The target is the anti-sigma F factor antagonist from Oscillospiraceae: MHFNFVIKKNTLIVKIVGELDHHSAGELREQLDSKIITEGISNLVFDLSDLVFMDSSGIGVIIGRYKLIKSLGGEVYIVSTSKNVDKLLSLSGIPDIIKVTKTYEETE

The starting binder is a nanobody, numbered sequentially along its chain: QVQLQESGGGLVQAGGSLRLSCVASGRPVSSLLMVWFRQAPGKERKFVAAILGEWESYAESVKGRFTISRDNAKNTVHLQMNSLKPEDTAVYYCHSREPGSTNSYWGKGTQVTVSS

Predicted complex (target, then binder):
Amino acid sequence: MHFNFVIKKNTLIVKIVGELDHHSAGELREQLDSKIITEGISNLVFDLSDLVFMDSSGIGVIIGRYKLIKSLGGEVYIVSTSKNVDKLLSLSGIPDIIKVTKTYEETE
Amino acid sequence: QVQLQESGGGLVQAGGSLRLSCVASGRPVSSLLMVWFRQAPGKERKFVAAILGEWESYAESVKGRFTISRDNAKNTVHLQMNSLKPEDTAVYYCHSREPGSTNSYWGKGTQVTVSS
Repeated sequence: MHFNFVIKKNTLIVKIVGELDHHSAGELREQLDSKIITEGISNLVFDLSDLVFMDSSGIGVIIGRYKLIKSLGGEVYIVSTSKNVDKLLSLSGIPDIIKVTKTYEETE
Repeated sequence: QVQLQESGGGLVQAGGSLRLSCVASGRPVSSLLMVWFRQAPGKERKFVAAILGEWESYAESVKGRFTISRDNAKNTVHLQMNSLKPEDTAVYYCHSREPGSTNSYWGKGTQVTVSS
């Protein structure tokens, strides 16, 4: 699993490539929390377009960061152009609470 | 405006324990994101632990050894540090951030030195 961050003002964009599972979730969680806190982040964008697989540990990372950002008064978005990701998300219930869009412009 | 004052630092031998305190004024600690950071000599300031409502987070390097907690009656946040190691040596800073705001506040720091 590979991820990278882009910061635009108070928005953190994390792009996740590969598999987000119980082996990879811990490091992602710690780095997200560290960035959100140290960089004064209020809004979070998960770019999942290149995500191949996600299990309950990965869902937990997304839900946990959603709760954190909402408590800080911000918004969370998911960006994806992948039908496979759309299917994974629909089974999780995440789209009921986090807006899923196809472009970064829709996160503004 | 929020003001933060840390205390509880000192010199301790490896394996020992310390308890840091951060007293806040101006706002209840229960309504704030409260964070401990640390900065070792020559290094960048790094996240240690945070608390907001029921949510807590820890850096992997301290998980299981450090515990963040809140005492609302004294408007204080604590960092209980157990099983201390020489690499925990740093200035520890209390940091606070208001939800829904860009306002944030820093304490002056308290030195923790862990000798082998």

Nothing here is measured in an assay; every structure and every effect on binding is a model's prediction.

Problem. Is a binder carrying Ala50→Ser and Ser57→Thr expected to keep, gain or lose binding?

Solution. It is likely to lose a great deal, so the starting design remains the template, our best so far. In CDR2, Ala50 grazes the target's Ile37 and Ser57 hydrogen-bonds to its Asp33. The variant has no reliable bound structure. A hydroxyl beside isoleucine or an extra methyl beside the hydrogen bond could be responsible.

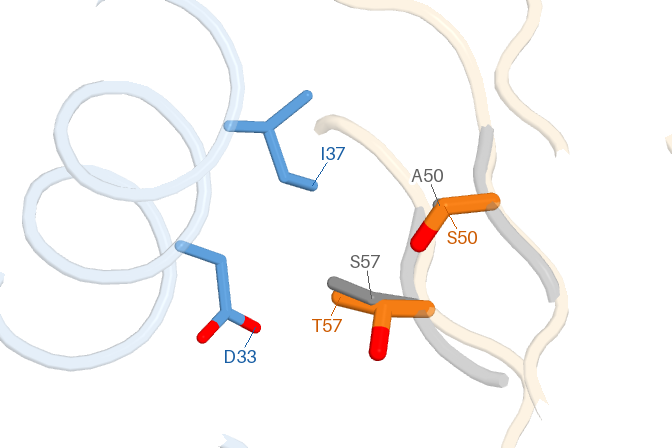
Ala50→Ser and Ser57→Thr are overlaid on the template's pose, with old side chains gray, new ones orange, and target Asp33 and Ile37 blue. The close-ups each come from a single predicted structure, whose polar contacts are dashed; the text goes by what most predictions agree on, which may be fewer bonds.

Problem. Pick the word for predicted binding after Gly100→Tyr and Ser101→Thr: stronger or weaker?

Solution. Stronger, and both mutations enter the template. In CDR3, Tyr100 keeps glycine's backbone-to-backbone hydrogen bond with target Leu72 and adds packing against target Gly73. Position 101 makes no lasting contact either way, so the new ring is the likelier contributor, though this step does not isolate it.

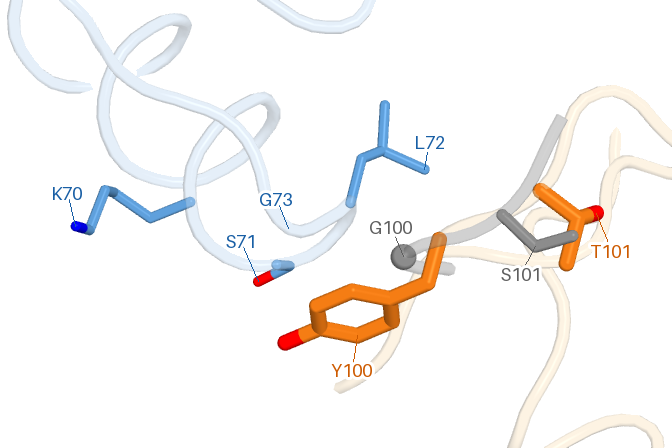
Gly100→Tyr and Ser101→Thr appear beside target Leu72 and Gly73.

Problem. Suppose we swap in Leu52→Ile, Trp55→Lys and Pro99→Leu. Would that be a predicted upgrade for binding?

Solution. No, a steep downgrade, and the template stays. The binder's Leu52 rests against target Ser71 and Leu72, its Trp55 against target Asp33 and Leu68, and its Pro99 against target Leu72. The variant cannot be placed with confidence. Putting a charge on this largely nonpolar patch looks costly, but all three mutations could disturb the fit.

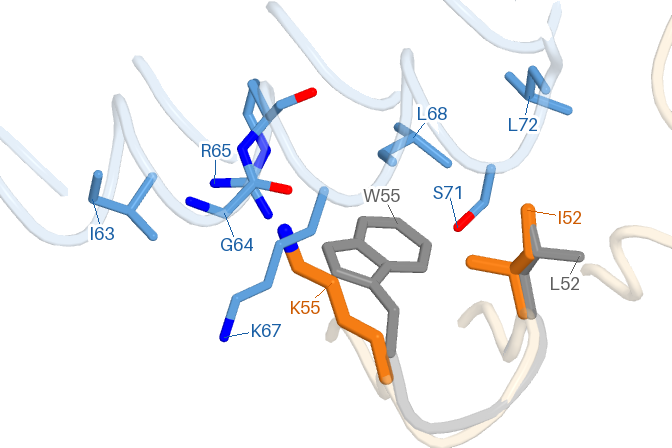
Trp55→Lys and Leu52→Ile are overlaid on the template's pose near target Leu68, Ser71 and Leu72.

Problem. Is Leu52→Ala with Pro99→Glu harmful or helpful?

Solution. Very harmful, the prediction says, and neither is kept. Both original residues lean on target Leu72, and no convincing complex emerges without them. Alanine may be too short to cover that leucine, while glutamate would bring a charge next to it.

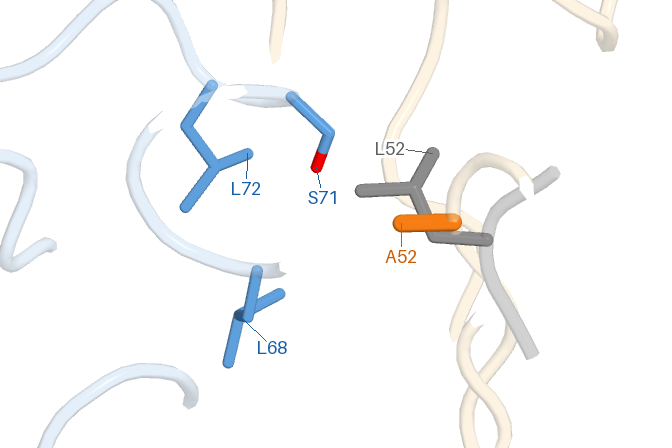
Leu52→Ala is shown with target Leu68, Ser71 and Leu72.

Problem. Is the variant with Val35→Pro, Ala50→Leu and Leu52→Gly a stronger or weaker binder than the template?

Solution. Far weaker, as modelled, so we leave it behind. The binder's Val35, in CDR1, sits against target Ile37, which its Ala50 only brushes. With no dependable pose, we can only list suspects: proline may distort the strand, leucine may crowd position 50, and glycine removes the side chain that meets target Ser71 and Leu72.

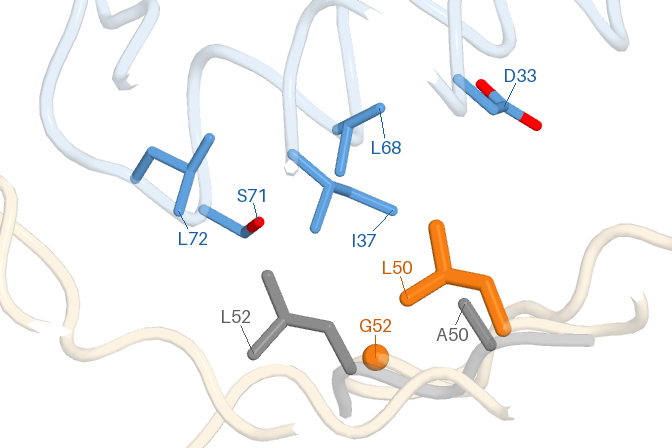
Ala50→Leu and Leu52→Gly appear with target Ile37, Ser71 and Leu72.

Problem. Can you assess whether Ser57→Asn and Tyr100→Phe make a better or a worse binder?

Solution. A much worse one is predicted, and the template holds. The variant's placement is uncertain, although phenylalanine retains the ring and backbone that serve Tyr100 at target Gly73 and Leu72. Suspicion therefore leans toward the binder's Ser57, whose small hydroxyl may suit target Asp33 better than either asparagine or threonine does.

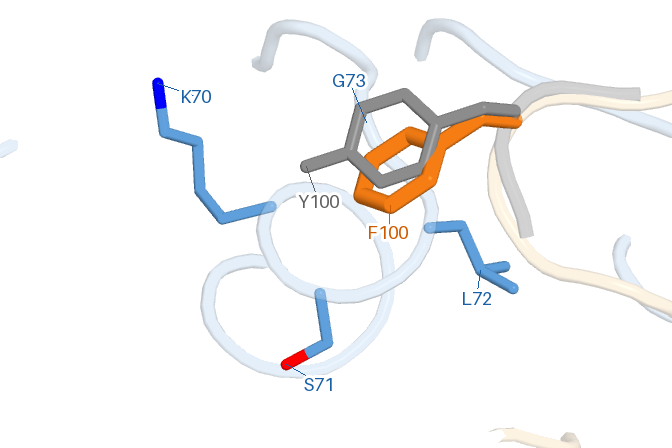
Tyr100→Phe is overlaid on the template's pose beside target Leu72 and Gly73.

Problem. Should we expect His95→Phe, Arg97→Ala and Tyr100→Glu together to keep, gain or lose binding?

Solution. A heavy loss is expected, and none is retained. In CDR3, His95 has no steady contact, but Arg97 hydrogen-bonds to the target backbone at Ile36 and Ile41 and lies against target Gly40 and Leu72. Alanine cannot supply those bonds, and Glu100 lacks the ring that meets target Gly73. Either loss might explain why no clear binding mode remains.

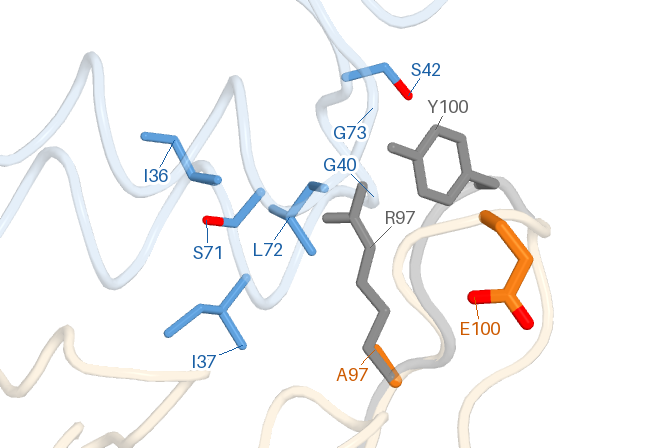
Arg97→Ala and Tyr100→Glu are overlaid on the template's pose near target Ile36, Gly40, Leu72 and Gly73.

Problem. Which word fits computed binding with Val35→Met and Arg97→Ile: stronger or weaker?

Solution. Weaker by far, so the template is unchanged. Isoleucine offers nonpolar bulk but none of arginine's side-chain donors for the target backbone. Methionine may also be too long for valine's place against target Ile37. No trustworthy complex is available to distinguish these explanations.

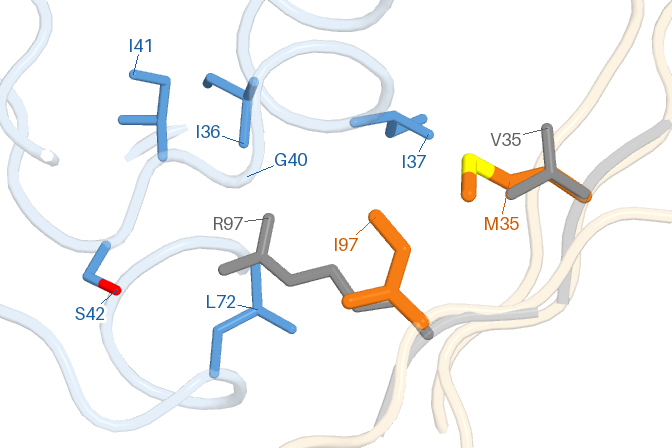
Arg97→Ile and Val35→Met are overlaid on the template's pose near target Ile36, Ile37 and Ile41.

Problem. Suppose someone introduces Leu33→Met and Trp55→Gln. Is that an upgrade for binding?

Solution. No, a large predicted downgrade, and both are dropped. The binder's Leu33, in CDR1, touches target Leu72, while its Trp55 spans target Asp33 and Leu68. The variant finds no settled position. Methionine stays nonpolar, so losing tryptophan's broad ring seems the likelier cause.

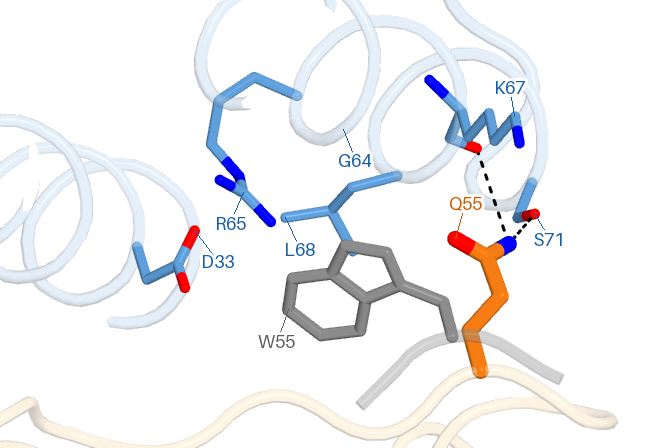
Trp55→Gln is shown with target Asp33, Gly64 and Leu68.

Problem. Are Tyr58→Glu and Thr102→Ser harmful or helpful?

Solution. Helpful, according to the model, and both join the template. Tyr58 in CDR2 has no steady partner, whereas Glu58 hydrogen-bonds through its backbone to target Arg29. The binder's Ser57 gains a bond to that arginine too. A negative charge nearby may encourage this approach, although no salt bridge appears at position 58. Position 102 has no regular contact before or after.

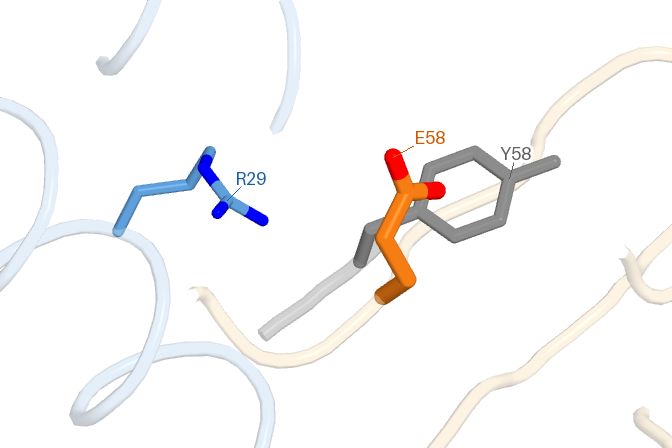
Tyr58→Glu appears beside target Arg29.

Problem. With Ala59→Gln and Arg97→Gly, is the binder stronger or weaker than the template?

Solution. Much weaker in the prediction, so neither carries forward. Glycine strips away the side chain that bonds to target Ile36 and Ile41, and glutamine adds bulk where Ala59 just skims target Glu30. The bound arrangement becomes uncertain, as in the earlier steps that remove this arginine.

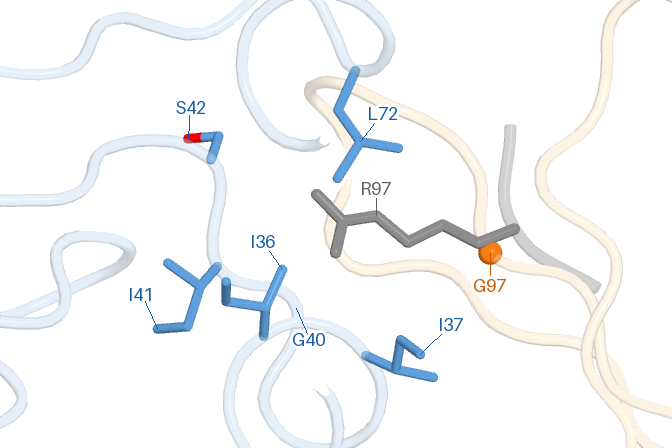
Arg97→Gly is shown with target Ile36, Gly40 and Ile41.

Problem. Would you judge that Leu33→Ile and Leu52→Ser give a better or a worse binder?

Solution. A far worse one, as computed, and we keep the template. Both binder leucines contact target Leu72, and the variant has no credible docking position. Isoleucine changes the shape of one contact, while small, polar serine probably gives up much of the other.

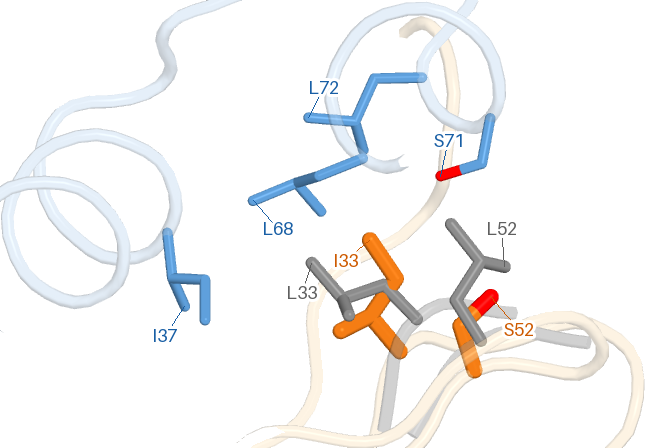
Leu33→Ile and Leu52→Ser appear with target Ile37, Ser71 and Leu72.

Problem. Tell me whether the Trp55→Arg and Arg97→Phe variant is expected to keep, gain or lose binding.

Solution. It is likely to lose badly, and it is set aside. In this template, Trp55 also hydrogen-bonds to the backbone of target Gly64, so both mutated positions combine packing with backbone recognition. Phenylalanine's ring cannot donate such bonds, and arginine may be a poor match for target Leu68. No well-defined complex results.

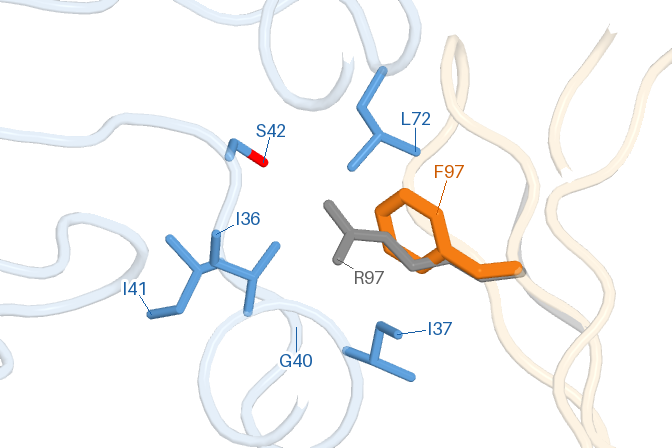
Arg97→Phe is overlaid on the template's pose near target Ile36, Gly40 and Ile41.

Problem. Choose a word for modelled binding after Ala59→Tyr and Arg97→Tyr: stronger or weaker?

Solution. Much weaker, leaving the template in place. Tyrosine can donate a hydrogen bond, but one hydroxyl on a rigid ring is unlikely to bridge target Ile36 and Ile41 as arginine does. The other tyrosine may crowd target Glu30. Again the binder cannot be reliably positioned.

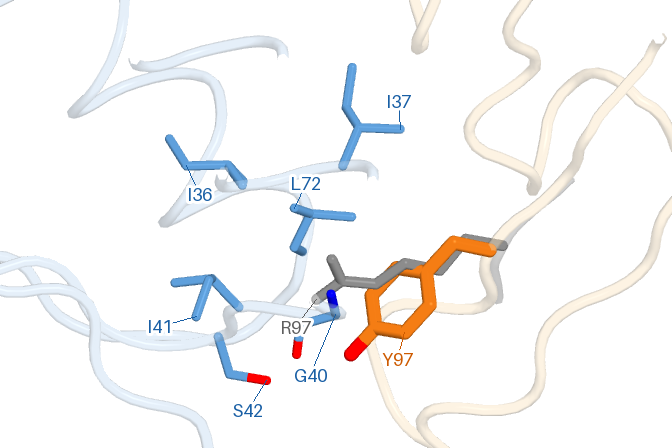
Arg97→Tyr is overlaid on the template's pose near target Ile36, Ile41 and Leu72.

Problem. Suppose Leu33→Ala and Gly53→Asn are swapped in. Would binding get an upgrade?

Solution. Yes, a predicted upgrade, and this becomes the template. Ala33 gives up the contact with target Leu72, while Asn53 in CDR2 only grazes target Ser71. Elsewhere, the binder's Phe47, Arg97 and Ser102 gain packing against target Glu30, Ile37 and Gly40, respectively, and its framework Phe37 and Phe47 leave target Ile37. The benefit may come from this reseating, which cannot be assigned to either mutation alone.

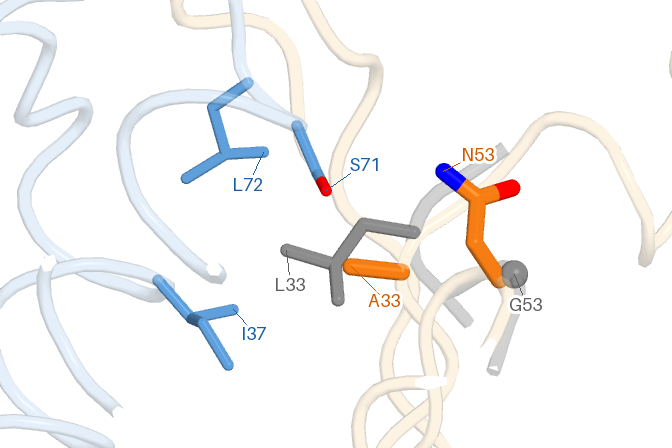
Leu33→Ala and Gly53→Asn are shown with target Ile37, Ser71 and Leu72.

Problem. Is the combination of Ser31→Thr, Glu98→Ile and Asn103→Asp harmful or helpful?

Solution. Helpful, by prediction, and all three pass into the template. None of these CDR1 and CDR3 positions holds a steady target contact before or after, although the binder's Tyr100 gains packing against target Leu72. An effect on loop shape is possible, but the contacts do not really explain the gain.

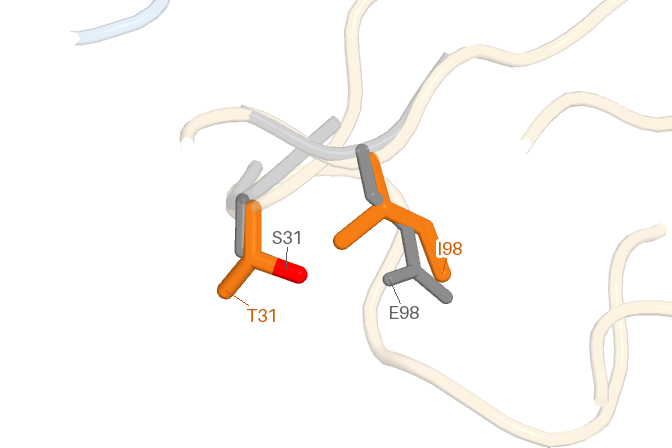
Glu98→Ile and Ser31→Thr are shown with no target residue near enough to draw.

Problem. Do Pro99→Arg and Tyr100→Trp give a stronger or weaker binder than the template?

Solution. A far weaker one is predicted, and it is not adopted. Arg99 trades proline's packing against target Leu72 for a hydrogen bond to the backbone of target Ser71. Trp100 still covers target Leu72 and Gly73 but loses the backbone-to-backbone bond. The binder also loses its Trp55 bond to target Gly64, its Arg97 bond to target Ile37 and its Trp106 contact with target Thr38. Its Ser57 and Glu58 regain bonds to target Arg29 that have lapsed in the template, but these apparently cannot offset a disturbed CDR3.

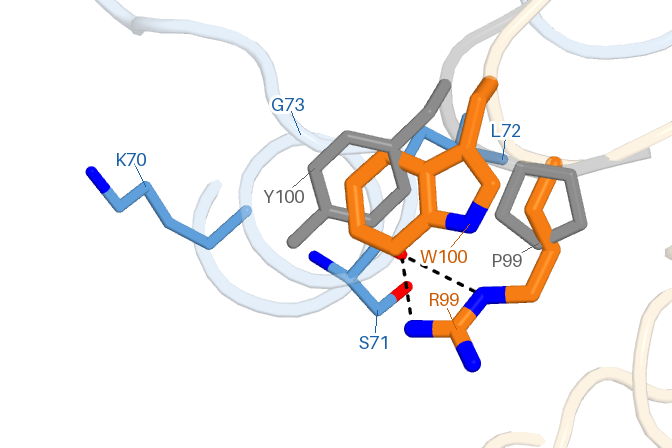
Pro99→Arg and Tyr100→Trp appear beside target Ser71, Leu72 and Gly73.

Problem. May I ask whether Glu58→Ile and Arg97→Lys turn this into a better or a worse binder?

Solution. A much worse one, the model says, so the template stands. Glu58 now only brushes target Arg29, whereas Arg97 bonds to the target backbone at Ile36, Ile37 and Ile41. Lysine keeps the charge but lacks arginine's flat spread of donors, and no secure pose is found. Charge alone seems insufficient, though losing the glutamate may also matter.

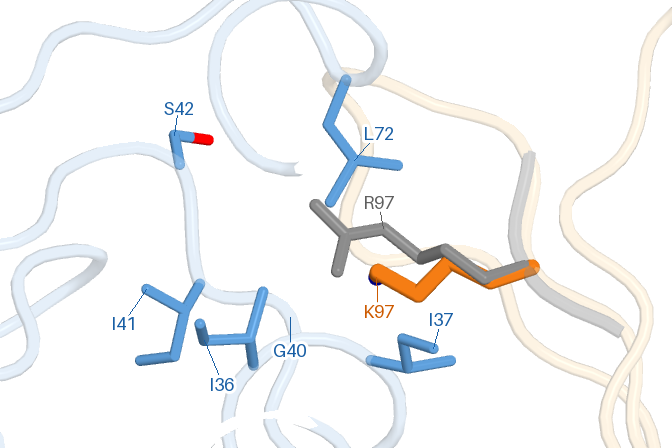
Arg97→Lys is overlaid on the template's pose near target Ile36, Ile37 and Ile41.

The best design overall, predicted to be far better than the start, is: QVQLQESGGGLVQAGGSLRLSCVASGRPVSTLAMVWFRQAPGKERKFVAAILNEWESEAESVKGRFTISRDNAKNTVHLQMNSLKPEDTAVYYCHSRIPYTSDSYWGKGTQVTVSS

It carries Ser31→Thr, Leu33→Ala, Gly53→Asn, Tyr58→Glu, Glu98→Ile, Gly100→Tyr, Ser101→Thr, Thr102→Ser and Asn103→Asp.

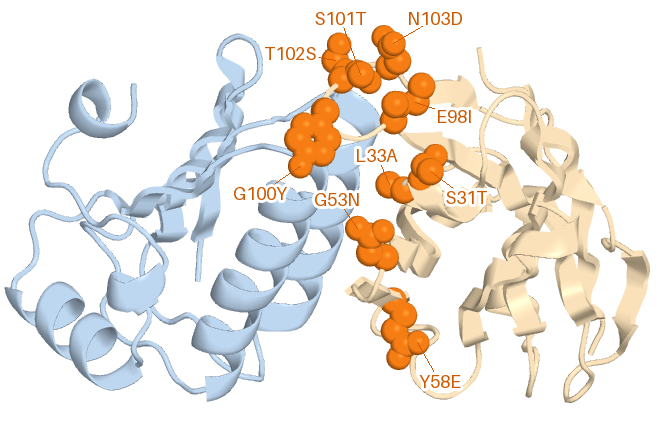
The whole final complex shows the target in pale blue and the binder in pale orange, with side chains that differ from the start as orange spheres.

What, then, does this target want? The predictions favor arginine at binder position 97, donating hydrogen bonds to the target backbone where a helix gives way to a loop. They favor nonpolar cover for target Leu68 and Leu72 from the binder's Trp55, Leu52 and Pro99, with Tyr100 adding a ring and a backbone bond. They also favor a small hydroxyl, the binder's Ser57, opposite target Asp33.

Around these, the binder's Val35, Phe37, Phe47, His95 and Trp106 pack along the target helix from Asp33 to Thr38. Its small Ala59 rests on target Glu30, and its Glu60 forms a salt bridge with target Arg29.

The predictions argue against replacing the binder's Arg97, even with lysine, shrinking Leu52, removing the ring of Trp55, enlarging Ser57 or exchanging Pro99. Because every step combines mutations, these warnings rest on recurring patterns and no single mutation's effect is established. The computed gains come from preserving that core while changing its surroundings, often at positions that hardly touch the target.